User: What surface of the target does this antibody Fv cover?

The target, a Pseudomonas phage tail protein: METFNGKPLPSELRRLARKSIGDCASVMVLAAEALENGTAPEFKGRPLVGALQSLSTRNMGDAKAAMQVAAGSLSGELKVPSAKAQ

The starting Fv: VH: QVQLVQSGAEVKKPGASVKVSCRASGYADTKLPVSWVRQAPGQGLEWMGWILPVAAFADYSQKLQGRVTMTTDTSTNTVYMELRTLQSDDTAVYYCARYEDNPNRYDDGGGFAVWGQGTTVTVSS VL: DVVMTQSPLSLPVTLGQPASISCRSSQSLEKAEGVNYLNWFQQGPGQSPRRLIYKASNRSSGVPDRFSGSGSGTDFTLKISRVEAEDVGVYYCMQDLQLPVTFGGGTKVEIK

A model of the two together, with the target as the first chain:
């Protein structure tokens, strides 16, 4: 299980989504589900990983970092240590 | 364009519950959140909470936590807001609202572009 | 919560003249890339709110160009360059930088 700030990444994505709006909230919730289910849906006709990467650039702090960690984990291309993945 | 159509006016007694529906007609994306906002007579706008229909994931304002539940029926493109233990100061017009549905770009905010017509809920003894 | 303060509370205007409404937030509404999460709405009598301006200065589709928004950080302004009869109603600012979404108290615009 990927982690963020010492907690499971899916739960942290949902916590951060509650503080977010619009597409940022949507992609964080979808990422949490994808990490749990092993499949990522498209978002607005594009891969979810790409949406997370693009929207993370409009964010700062934990929201940015968690979206970047989620994108890496879903792509399977990054080895992500807990809490320090950015 | 997406239109949000709400259920009709309700008159309730203190202590009762009300469940207001909001149906998206036309082209709607269930991966976009829907918010609920209320307006007491002669007063301003108060955000109540939101739901992401595709995930049935909701969160509520601190003031209303414990009294409000938001649910969804994605087969009918409908979201619901239920407010329990009604008091007279819950008398208001209740609106659903959502962000712009632009499939060609990501939107991270930008206010509520689409509003329902409103549902008047009157709480009186 | 982010407190949104509008002034004036009541704004009597003369047709054809400019009008200006102020909105101040209790904290900066600026996010990464310099974007300000401040929006303006108009609510006519008996109607739902209608979005006029989003992200401080962007006009919504169908909103006349006599409406403009400006400002950044904590101080924002909505201007109507030439008031028309249909501009009456209550104007609200709203921040959606963070939850809960919060609105200003409103500014009632009426023709004098």
């Amino acid at each position: 299980m990927e982690t963020f700030n010492g907690k499971p990444l899916p739960s942290e994505l949902r916590r951060l989504a509650r503080k977010s709006i619009g597409d940022c909230a949507s992609v964080m919730v979808l990422a949490a589900e994808a990490l749990e289910n092993g499949t990522a849906p498209e978002f607005k006709g594009r891969p979810l990983v790409g949406a997370l990467q693009s929207l993370s650039t409009r964010n700062m702090g934990d929201a940015k970092a968690a979206m970047q960690v989620a994108a890496g984990s879903l792509s399977g291309e990054l080895k992500v240590p807990s809490a320090k993945a950015q | 364009q997406v239109q949000l159509v709400q259920s009709g006016a309700e008159v309730k007694k203190p202590g009762a519950s009300v469940k207001v529906s909001c149906r998206a007609s036309g082209y709607a994306d269930t991966k976009l959140p829907v918010s609920w906002v209320r307006q007491a007579p002669g007063q301003g706008l108060e955000w109540m909470g939101w739901i992401l229909p595709v995930a049935a994931f909701a969160d509520y304002s601190q003031k209303l936590q414990g009294r409000v539940t938001m649910t969804t029926d994605t087969s009918t493109n409908t979201v619901y807001m239920e407010l329990r233990t009604l008091q007279s100061d819950d008398t208001a017009v209740y609106y659903c609202a959502r962000y712009e549905d632009n499939p060609n770009r990501y939107d991270d905010g930008g206010g509520f572009a689409v509003w329902g017509q409103g549902t008047t809920v009157t709480v009186s003894s | 919560d982010v407190v949104m303060t509008q002034s004036p509370l009541s704004l009597p205007v003369t047709l054809g003249q400019p009008a200006s409404i102020s909105c101040r937030s209790s904290q900066s509404l600026e996010k990464a890339e310099g974007v300000n999460y401040l929006n303006w709405f108009q609510q006519g009598p008996g109607q739902s709110p209608r979005r006029l301006i989003y992200k401080a200065s962007n006009r919504s589709s169908g909103v006349p160009d006599r409406f403009s928004g400006s400002g950044s950080g904590t101080d924002f302004t909505l201007k109507i360059s030439r008031v028309e009869a249909e501009d009456v109603g209550v104007y609200y600012c709203m921040q959606d930088l963070q939850l809960p979404v919060t609105f200003g108290g409103g500014t009632k615009v009426e023709i004098k």

Expert: It covers a mostly helical face: target R14 to L30, including the S20–G22 loop, plus F43, K44 and A51 to M60. Numbering is sequential along each chain, not a standard antibody scheme. Every structure and change in binding here is a prediction, not a measurement.

User: What does light-chain A32->S/L99->A do?

Expert: It is superior by the score and becomes the current lead. Light-chain A32 lay against target R58, N59 and M60; serine keeps M60 and hydrogen-bonds to the T57 backbone. Light-chain L99 touched target K19 and I21; alanine gives up I21 but forms a backbone-to-backbone bond with K19. Either new bond could explain the gain.

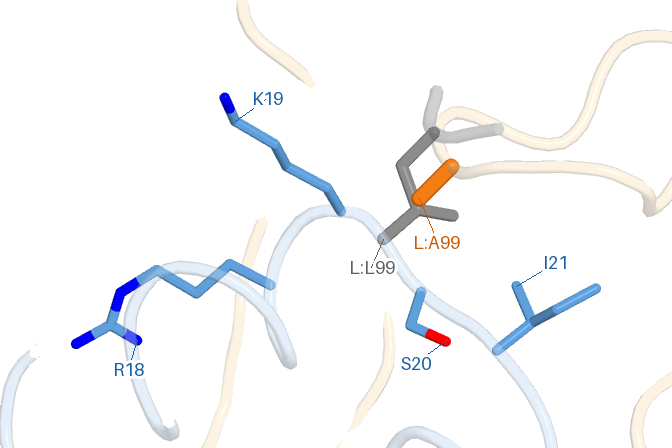
Light-chain L99->A beside target K19 and I21, with old side chains gray, new ones orange and target residues blue. These views use one predicted model apiece and draw its polar contacts as dashes; the text counts only contacts that most of the models share.

User: And heavy-chain D108->S, in CDR-H3?

Expert: The score is about level, so the current lead stays. The aspartate touched target C24 and L55 and formed a salt bridge with R58, which serine only grazes. Neighboring heavy-chain D107 shifts toward R58, perhaps compensating.

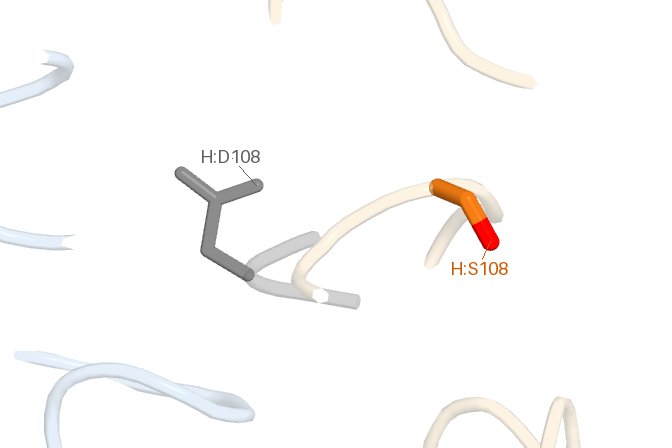
Heavy-chain D108->S, with the old binder overlaid on the new pose.

User: What about heavy-chain N102->S/D108->L?

Expert: This pair is inferior by the score. Leucine rests against target R58 without a salt bridge, and serine loses the backbone hydrogen bond that linked position 102 to target K44. Heavy-chain R105 and D107 also lose bonds to K44, so the cost may be spread across the loop.

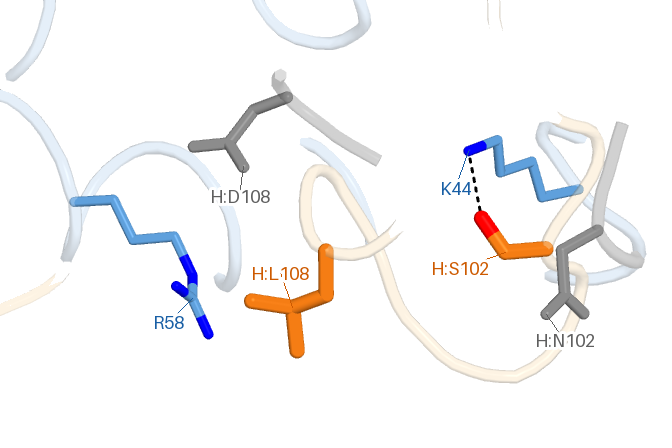
Heavy-chain N102->S/D108->L near target K44 and R58, with the old binder overlaid on the new pose.

User: How does heavy-chain K31->Y compare?

Expert: It roughly ties with the current lead and is not kept. This CDR-H1 residue retains its backbone bond to target S26 and its contact with F43, trading L30 and P41 for K44. A backbone bond needs no particular side chain, which may explain the tolerance.

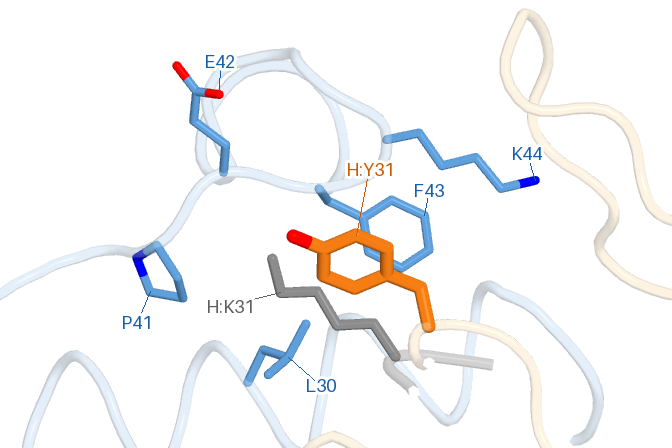
Heavy-chain K31->Y near target L30, F43 and K44.

User: Next, heavy-chain F57->L/D107->E/D108->N with light-chain E33->L?

Expert: That is far inferior by the score, and no reliable pose emerges. In the current lead, heavy-chain F57 covers target R14, R18 and V29, heavy-chain D107 bonds to D23 and K44, and the other two acids meet R58. Removing two negative charges near an arginine could hurt, but no mutation can be singled out.

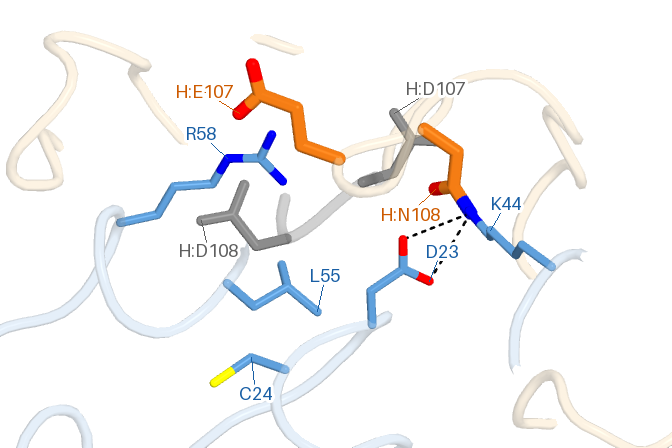
Heavy-chain D107->E/D108->N near target D23, K44 and R58.

User: And heavy-chain Y99->I/P103->F/D108->Y with light-chain D96->V?

Expert: By the score, it is inferior. Heavy-chain position 99 moves from target G22 to I21, and 103 still only brushes K44. Tyrosine at 108 loses the R58 salt bridge, while the light-chain valine loosens contact with I21. Heavy-chain D107 loses bonds to D23 and K44 as well, suggesting a less well seated loop.

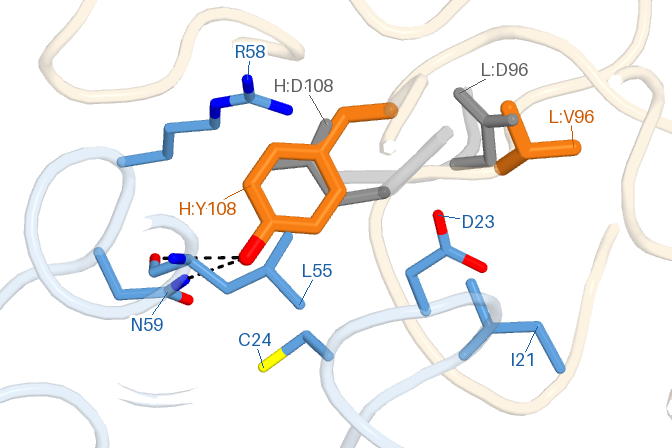
Heavy-chain D108->Y and light-chain D96->V near target I21, D23 and R58.

User: What happens with heavy-chain L52->A/D59->H/Y99->E/Y106->S?

Expert: The variant is far inferior by the score, with no dependable placement. Heavy-chain L52 sat on target S26 and V29, D59 on R18, Y99 on G22, and Y106 across F43, A51, S54 and L55. Alanine and serine offer much less nonpolar surface, a plausible but unisolated cause.

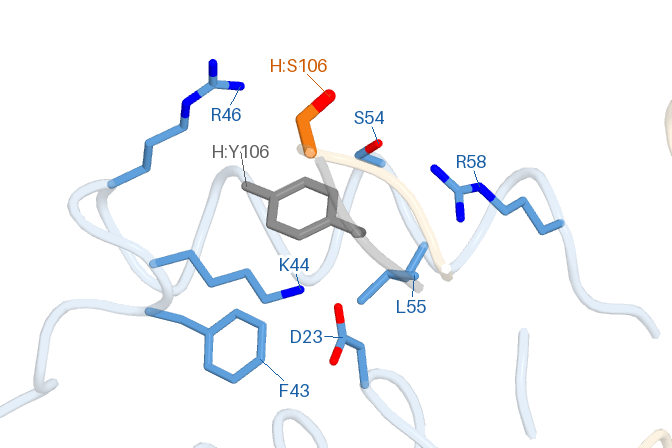
Heavy-chain Y106->S near target F43, S54 and L55, with the variant overlaid on the earlier pose.

User: What about heavy-chain G110->E?

Expert: It is superior by the score and takes over as the current lead. Neither residue at this CDR-H3 position touches the target steadily. Elsewhere, light-chain K31 gains a hydrogen bond to target N59, while heavy-chain D107 loses both its K44 salt bridge and its unfavorable closeness to acidic D23. The contacts give no clear explanation, though replacing glycine may restrain the loop.

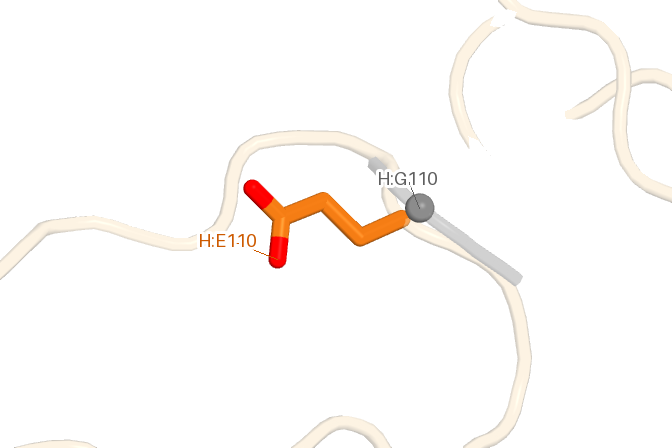
Heavy-chain G110->E, with no target residue near enough to draw.

User: And heavy-chain A55->F/F57->L/Y106->L/D107->N?

Expert: These leave the design far inferior by the score, and its pose is uncertain. Heavy-chain A55 only skimmed target V29 and E33, and D107 bonded to D23 through the backbone. The rings at 57 and 106 covered the target's V29 and F43 patches, which leucines may fill poorly, although the four effects cannot be separated.

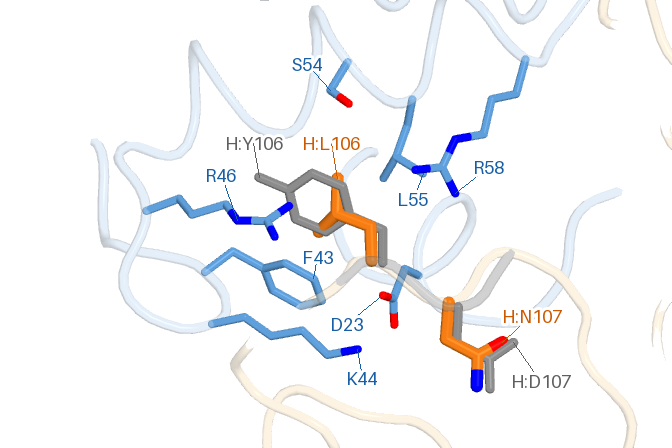
Heavy-chain Y106->L/D107->N near target D23, F43 and L55.

User: How does heavy-chain L52->A/E100->N/N102->V/Y106->F fare?

Expert: It is far inferior by the score. Phenylalanine keeps the tyrosine's contacts and adds target K44 and R46. However, alanine leaves target V29 and scarcely reaches S26, and heavy-chain positions 100 and 102 lose touch with K44. Those losses seem likelier causes than the missing hydroxyl.

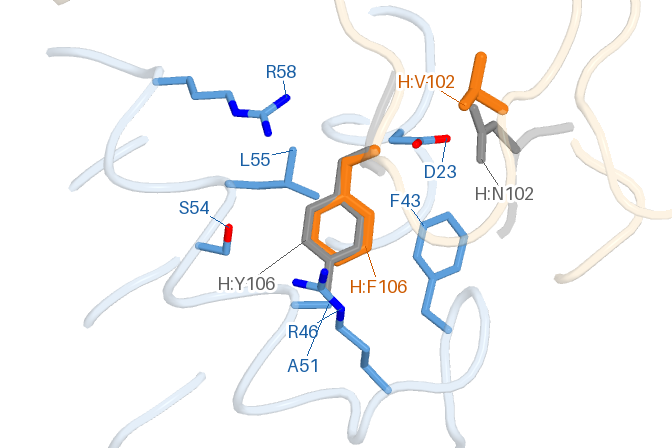
Heavy-chain N102->V/Y106->F near target F43, R46 and L55.

User: What does light-chain K31->R do?

Expert: It comes out inferior by the score. The CDR-L1 lysine hydrogen-bonded to target N59, whereas arginine merely rests against it. The charge is unchanged, so the lost bond may be the cost.

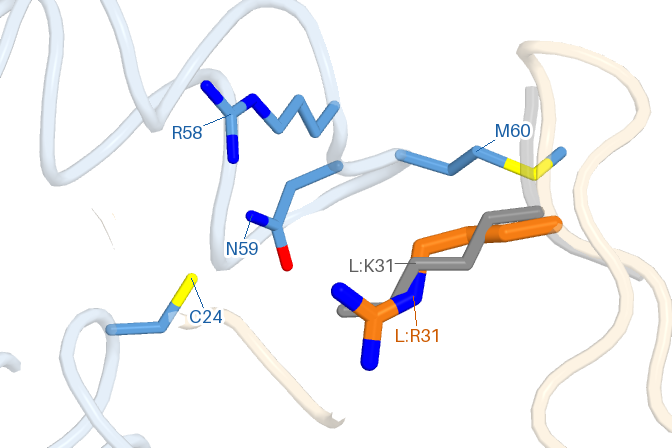
Light-chain K31->R near target R58 and N59.

User: And heavy-chain P33->E/D59->V/N102->E with light-chain K31->R?

Expert: This set is superior by the score and becomes the current lead. Heavy-chain P33 simply touched target G22; glutamate adds I21 and hydrogen-bonds to S26 and the G22 backbone. Heavy-chain W50 also gains a bond to the target's S20 backbone. Valine stays on target R18 without the salt bridge, heavy-chain E102 loses the bond to K44, and light-chain R31 lies against R58 and N59 without bonding.

Since the arginine was inferior alone, the heavy-chain mutations probably supply the gain. Glutamate at 33 is the likeliest source, but is not tested alone.

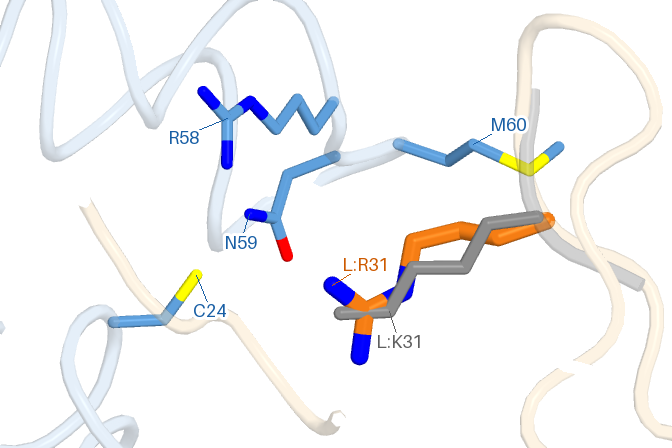
Light-chain K31->R beside target R58, N59 and M60.

User: What about heavy-chain F57->E?

Expert: This single mutation is far inferior by the score. The CDR-H2 ring lay across target R14, R18 and V29. Glutamate forms a salt bridge with R14 and still touches V29, but leaves R18, and heavy-chain A58 loses its backbone bond to R18. Apparently charge pairing cannot replace a broad ring against valine and the arginines' hydrocarbon stems.

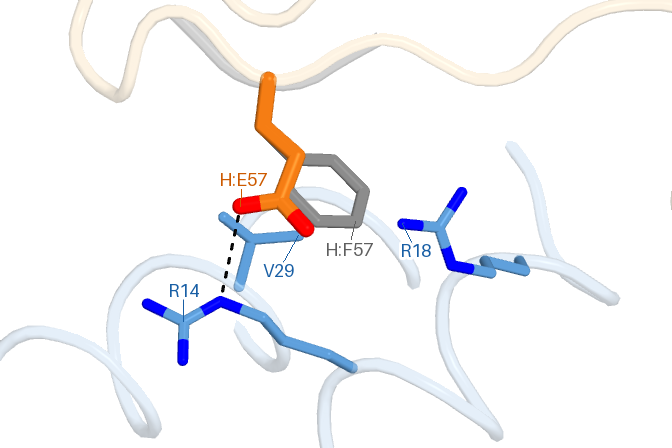
Heavy-chain F57->E among target R14, R18 and V29.

User: And heavy-chain L52->Y/Y99->Q/D108->Y with light-chain A99->Q?

Expert: The result is far inferior by the score. Heavy-chain Y52 keeps the leucine's partners, and Y108 trades the target R58 salt bridge for contacts with C24 and L55. Heavy-chain Q99 leaves target I21 and G22 to bond with D23 and K44, while light-chain Q99 swaps the K19 backbone bond for bonds to R18 and S20. Heavy-chain E33 and W50 also leave I21, so uncovering that hydrophobic residue may outweigh the new bonds.

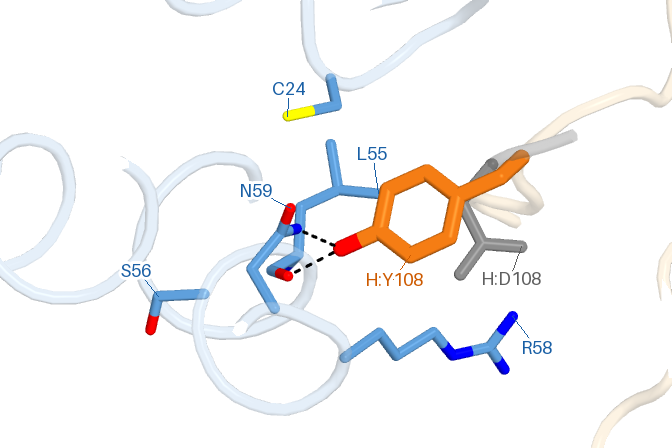
Heavy-chain D108->Y near target C24, L55 and R58.

User: How about heavy-chain T30->L?

Expert: The score is essentially unchanged, and the current lead stands. Neither side chain at this CDR-H1 position holds a target contact. Heavy-chain E100 loses a bond to target K44 and light-chain S32 leaves M60, with little apparent cost.

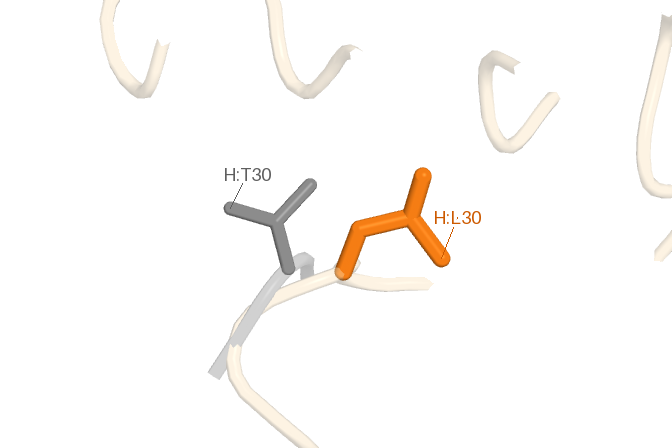
Heavy-chain T30->L, with no target residue near enough to draw.

User: Which design is best overall, and what does this target want?

Expert: The best carries heavy-chain P33->E/D59->V/N102->E/G110->E and light-chain K31->R/A32->S/L99->A. It is far superior to the start by the score, with a moderately confident predicted interface.

Its sequence: VH: QVQLVQSGAEVKKPGASVKVSCRASGYADTKLEVSWVRQAPGQGLEWMGWILPVAAFAVYSQKLQGRVTMTTDTSTNTVYMELRTLQSDDTAVYYCARYEDEPNRYDDGEGFAVWGQGTTVTVSS VL: DVVMTQSPLSLPVTLGQPASISCRSSQSLERSEGVNYLNWFQQGPGQSPRRLIYKASNRSSGVPDRFSGSGSGTDFTLKISRVEAEDVGVYYCMQDLQAPVTFGGGTKVEIK

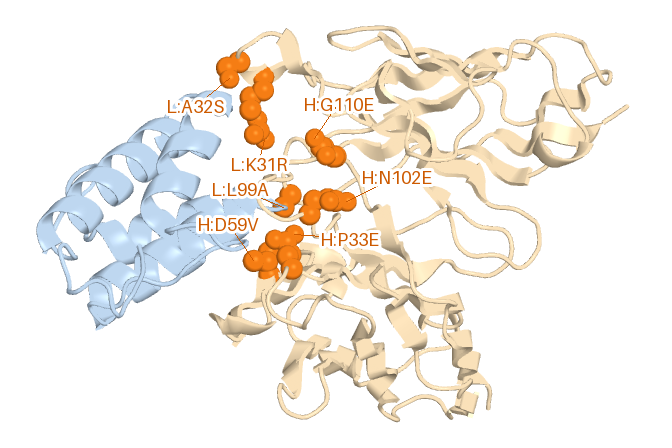
The final complex, target pale blue and binder pale orange, with mutated side chains as orange spheres.

The predictions favor an aromatic ring at heavy-chain 57, over target R14, R18 and V29. Less directly, since the evidence comes from combined mutations, they favor leucine at heavy-chain 52, a ring at 106 against target F43 and L55, and keeping target I21 covered with heavy-chain W50 and Y99.

They also favor hydrogen bonds to the target's backbone: heavy-chain glutamate at 33 for G22, light-chain serine at 32 for T57, and the backbone of a small residue at light-chain 99 for K19. Glutamate at heavy-chain 110 helps without direct contact, and the salt bridge from heavy-chain D108 appears replaceable.

Avoid an acid at heavy-chain 57, and be wary of shrinking the nonpolar anchors or trading them for polar contacts.